The surface covered by this nanobody combined a helix, short stretches of strand and two loops of a YCII-related domain-containing protein from the Asgard group. All structures and binding outcomes described here were computed, and none was measured.

Target sequence: METQSFVIMLRPANDYGTEGTEEKVSEHFKYLQSLLKDGTLTMAGRFSEVLIGLTMIEAKSREAALEIMRNDPAVKSGIFHAELYPWRIALKAE

Starting nanobody: EVQLLESGGGLVQPGGSLRLSCAASGFDISDYNMYWVRQAPGKGPEWVSTINPERGKTYYADSVKGRFTISRDNSKNTLYLQMNSLRAEDTAVYYCAKLGDEEPYYWFLYRGQGTLVTVSS

Numbering runs sequentially along each chain, without an antibody scheme. Initially, the binder's CDR3 lay against the target helix around Phe29 and the strand bearing Arg46. CDR1, CDR2 and the framework met target loop Ser48–Leu51, and the framework also reached target Asn14. Each candidate was compared with its parent sequence, the best design up to that point.

## Candidate 1: Y35R

Given Y35R, the variant was expected to fall short of the parent sequence in binding. Binder Tyr35 had hydrogen-bonded to the backbone of target Ser48 and rested against Glu49 and Leu51. A flexible, charged arginine may replace that ring poorly, but the variant could not be placed reliably.

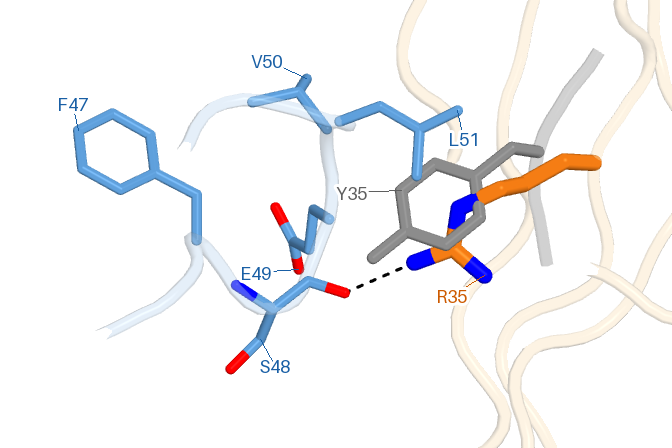
Y35R is shown beside target Phe47–Leu51, with the old side chain gray, the new one orange and target residues blue. Each close-up shows one of several predicted models, with close polar atoms joined by dashes; the text counts only contacts that most of the models share.

## Candidate 2: E103S and Y106S

The E103S and Y106S mutations seemed to hurt predicted binding. Both original CDR3 residues had touched target Phe29, and binder Tyr106 also met target Arg46. Two small serines would probably cover less of this surface, although their contacts remained uncertain.

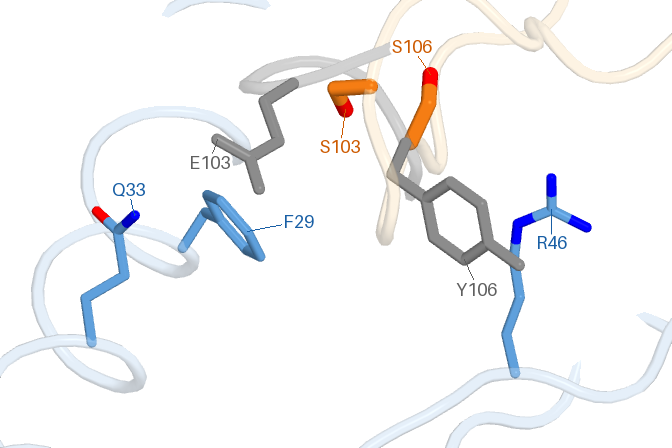
E103S and Y106S are shown with target Phe29, Gln33 and Arg46.

## Candidate 3: N33Q and G100E

Owing to N33Q and G100E, the modelled complex weakened. Binder Asn33 had hydrogen-bonded to the backbone of target Ser48, and the backbone of binder Gly100 to target Arg46. No dependable structure emerged to show what the longer side chains did.

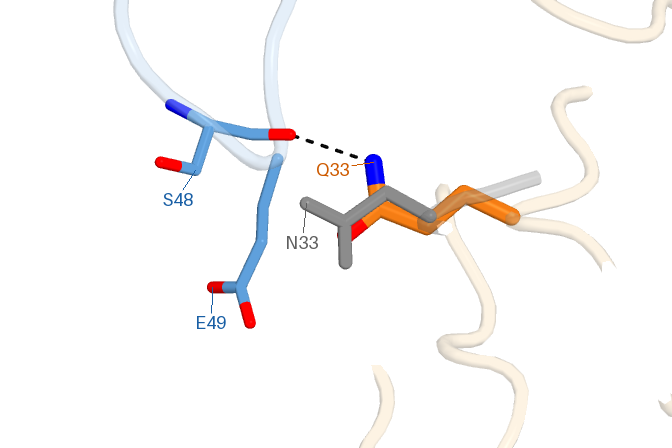
N33Q is shown with target Ser48 and Glu49.

## Candidate 4: F108Y

Introducing F108Y improved predicted binding. The CDR3 ring kept its contacts with target Glu22 and Val25 and added Thr21, while binder Tyr105 gained target Ser26. Tyrosine's hydroxyl plausibly suited this polar end of the helix while preserving aromatic packing. The mutation was carried forward.

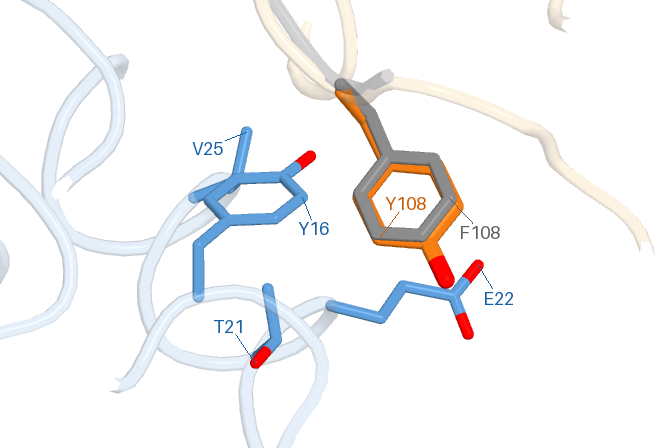
F108Y is shown with target Tyr16, Thr21, Glu22 and Val25.

## Candidate 5: L99Y and E103D

On this prediction, L99Y with E103D made binding about the same. Binder position 99 still touched target Arg46 and Leu51, and position 103 still met target Phe29 and Gln33. Elsewhere, added packing on target Ser48 and Ala44 may have offset lost contacts with Arg46. Neither mutation was kept.

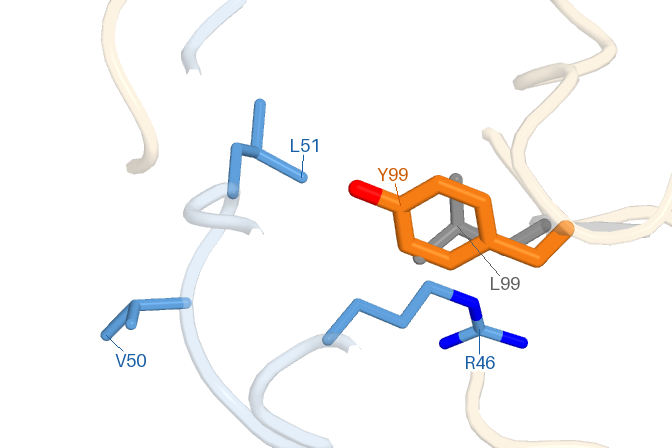
L99Y is shown with target Arg46, Val50 and Leu51.

## Candidate 6: L99Y and G100K

The computed interaction benefited from L99Y with G100K. Binder Tyr99 retained leucine's contacts with target Arg46 and Leu51. Binder Lys100 exchanged glycine's backbone bond to Arg46 for a salt bridge with target Glu22, and binder Asp101 now paired with Arg46. Charge complementarity was a plausible explanation, though neither mutation was tested alone. Both entered the parent sequence.

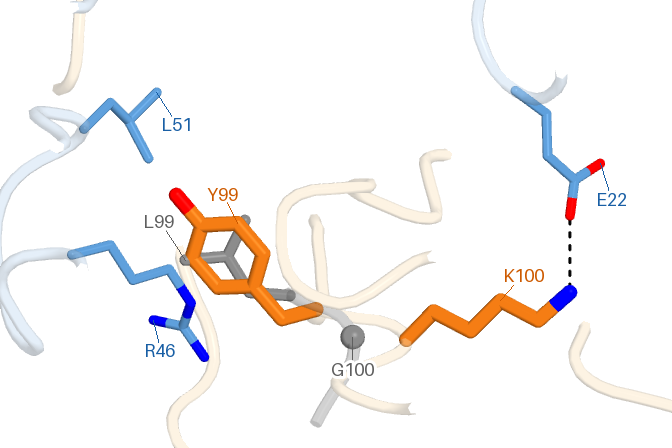
L99Y and G100K are shown with target Glu22, Arg46 and Leu51.

## Candidate 7: E103Y and Y108L

Given E103Y and Y108L, the variant was expected to bind less well than its parent. Binder Tyr103 still touched target Phe29, while binder Leu108 kept target Glu22 and Val25 but lost Thr21. Leucine's shorter reach may have contributed, as may the loss of charge at position 103.

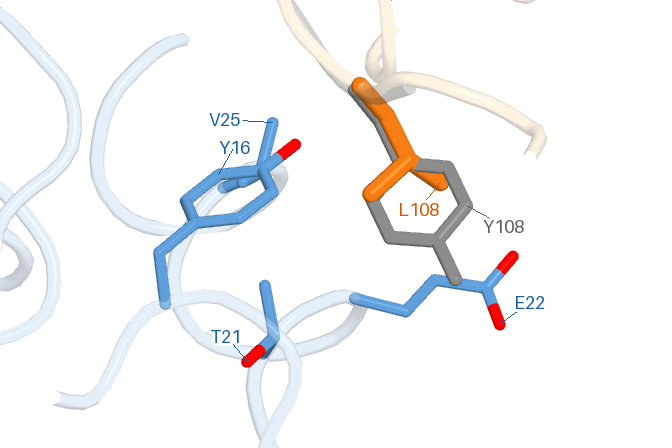
Y108L is shown with target Tyr16, Thr21, Glu22 and Val25.

## Candidate 8: E103D and Y105N

The E103D and Y105N pair appeared to harm modelled binding. Binder Asp103 left target Phe29 and made a backbone hydrogen bond to Arg46. Binder Asn105 touched Phe29, whereas tyrosine had covered target Glu22 and Ser26. Binder Asp101 also lost its salt bridge, suggesting that CDR3 had settled less favorably.

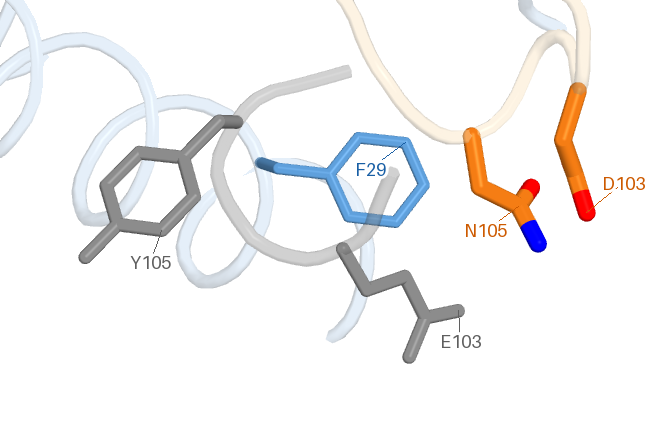
E103D and Y105N are shown near target Phe29, with the old binder superimposed on the new pose.

## Candidate 9: N33Y and Y99G

With N33Y and Y99G, the predicted complex weakened greatly. Binder Asn33 had only grazed target Ser48, whereas binder Tyr99 had lain against target Arg46 and Leu51. Glycine would remove that packing and could loosen CDR3, but no trustworthy pose was available to check this.

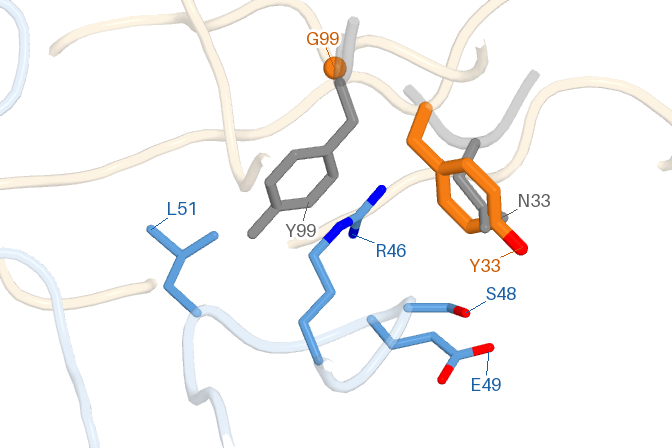
N33Y and Y99G are shown with target Arg46, Ser48, Glu49 and Leu51.

## Candidate 10: N33Y and Y59K

Introducing N33Y and Y59K brought an improvement in computed binding. Binder Tyr33 made fuller contact with target Ser48. In CDR2, Lys59 kept target Glu49 and added Val50, while binder Asn52 gained a hydrogen bond to Glu49. Better loop coverage and a positive charge near the glutamate may both have helped. The pair was carried forward.

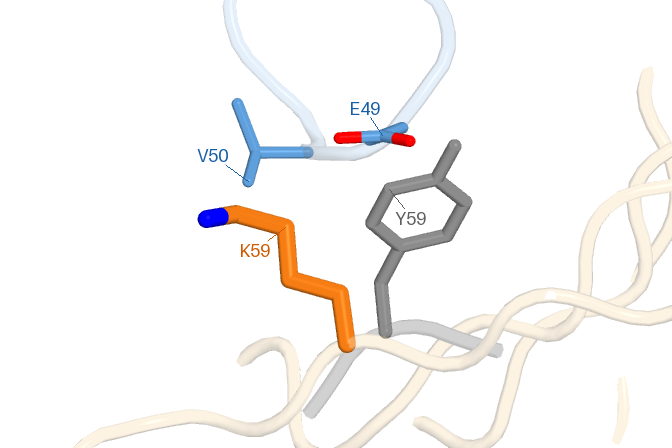
Y59K is shown with target Glu49 and Val50.

## Candidate 11: Y33F and D101L

By prediction, Y33F with D101L made binding weaker. Binder Phe33 still met target Ser48, but binder Leu101 scarcely reached target Arg46, aspartate's salt-bridge partner. Hydrogen bonds to target Glu49 and Gln33 also disappeared, so lost polar contacts were a likely cost.

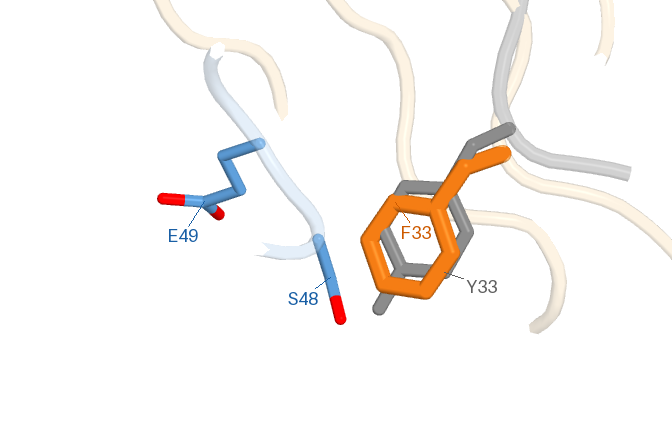
Y33F is shown with target Ser48 and Glu49.

## Candidate 12: P104W

The modelled interaction suffered with P104W. Binder Pro104 had nestled against target Ser26, Phe29 and Lys30, yet the larger tryptophan only brushed the first two. The salt bridge from binder Asp101 was also lost. Proline's compact, rigid ring probably helped shape CDR3 against the helix.

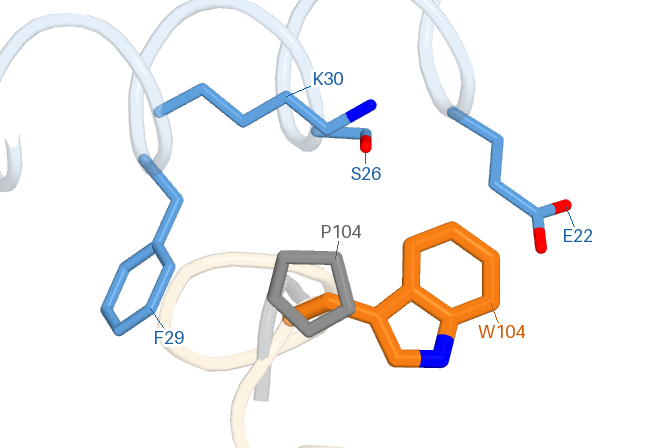
P104W is shown with target Glu22, Ser26, Phe29 and Lys30.

## Candidate 13: E103Y and Y106S

Given E103Y and Y106S, binding was expected to fall below that of the parent sequence. Both binder positions left target Phe29 and merely skimmed Arg46, and the hydrogen bond to target Gln33 vanished. Uncovering the hydrophobic phenylalanine may explain the decline.

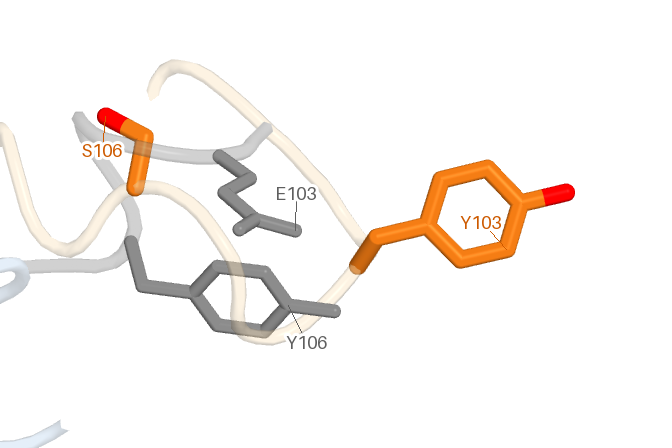
E103Y and Y106S are shown with the old binder superimposed on the new pose and no target residue near enough to draw.

## Candidate 14: Y99F and L109R

The Y99F and L109R mutations seemed to hurt predicted binding severely. Binder Phe99 retained target Arg46 and Leu51. Binder Arg109 formed a salt bridge with target Glu22 but gave up leucine's packing against Tyr16 and Leu51 and its backbone bond to Tyr16. The binder shifted, and its Lys100 lost Glu22. The new charge pair apparently displaced an existing one while hydrophobic contact was sacrificed.

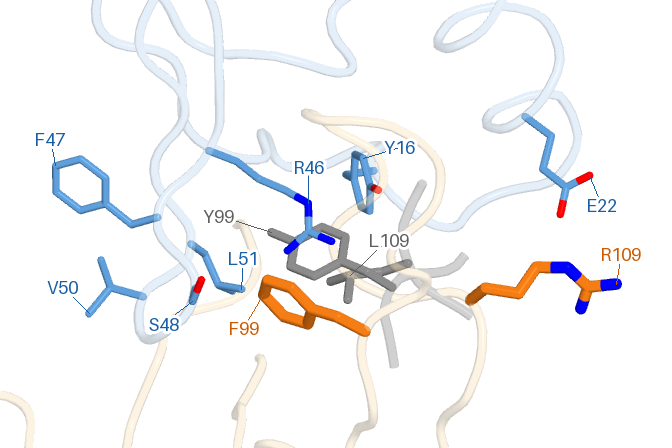
Y99F and L109R are shown with target residues including Tyr16, Glu22, Arg46 and Leu51.

## Candidate 15: Y99V

Owing to Y99V, the computed complex weakened. Binder Val99 touched target Arg46 but no longer Leu51. Leucine, tyrosine and phenylalanine had each reached both, suggesting that valine was too short to span them.

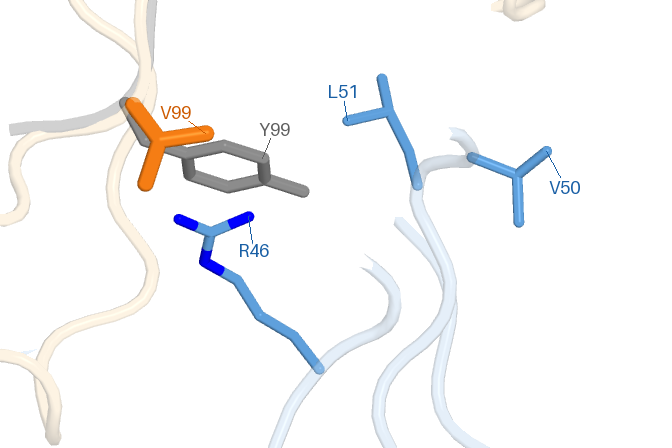
Y99V is shown with target Arg46, Val50 and Leu51.

## Candidate 16: E103I

Introducing E103I produced no clear shift in predicted binding. Binder Ile103 stayed against target Phe29 without glutamate's hydrogen bond to Gln33, so that bond appeared dispensable. The parent sequence was retained.

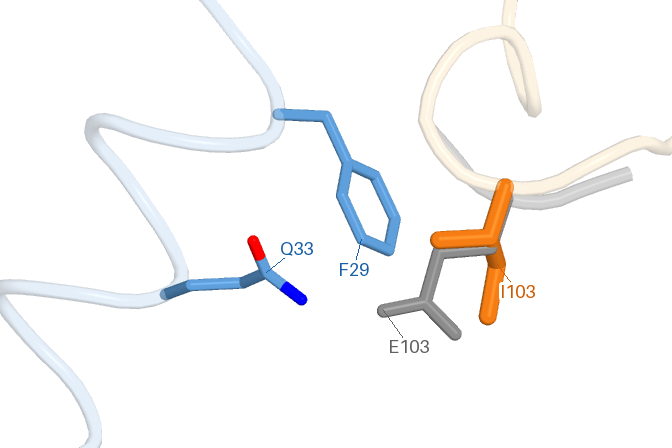
E103I is shown with target Phe29 and Gln33.

## Candidate 17: Y105W

On this prediction, Y105W left binding essentially unchanged. Binder Trp105 covered target Glu22 and Ser26, as tyrosine had, and added a hydrogen bond to the Glu22 backbone. Loss of the bond between binder Asn52 and target Glu49 may have cancelled that gain. The mutation was not kept.

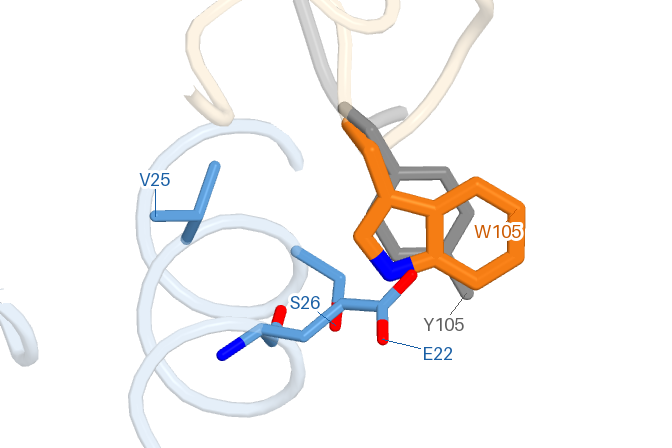
Y105W is shown with target Glu22, Val25 and Ser26.

## The resulting design

The best design carried N33Y, Y59K, L99Y, G100K and F108Y. It was predicted to bind far better than the starting nanobody, with moderate confidence in the modelled interface.

Final sequence: EVQLLESGGGLVQPGGSLRLSCAASGFDISDYYMYWVRQAPGKGPEWVSTINPERGKTKYADSVKGRFTISRDNSKNTLYLQMNSLRAEDTAVYYCAKYKDEEPYYWYLYRGQGTLVTVSS

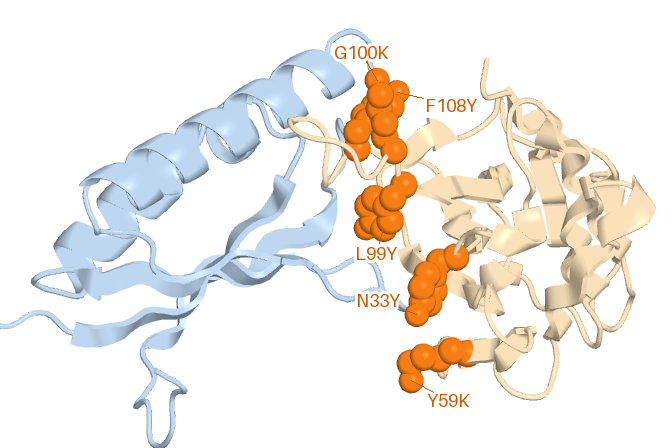
The final complex is shown with the target pale blue, the binder pale orange and the mutated side chains as orange spheres.

Along the target helix, the predictions favored a binder with compact Pro104, an aromatic residue at 105 and tyrosine at 108, alongside Tyr106 and Trp107 covering target Phe29. Binder position 103 accepted glutamate or isoleucine. Around target Leu51, they favored a long hydrophobic or aromatic side chain at binder position 99, with Tyr35 and Leu109 preserved. Binder Lys100 and Asp101 matched the charges of target Glu22 and Arg46, and binder Tyr33 and Lys59 covered target Ser48–Val50, although the evidence for these four and for Leu109 came from paired mutations.

The predictions argued against arginine at binder position 35, a short side chain at 99 and tryptophan at 104. They also disfavored combinations that uncovered target Phe29 or traded hydrophobic packing on target Tyr16 and Leu51 for a salt bridge.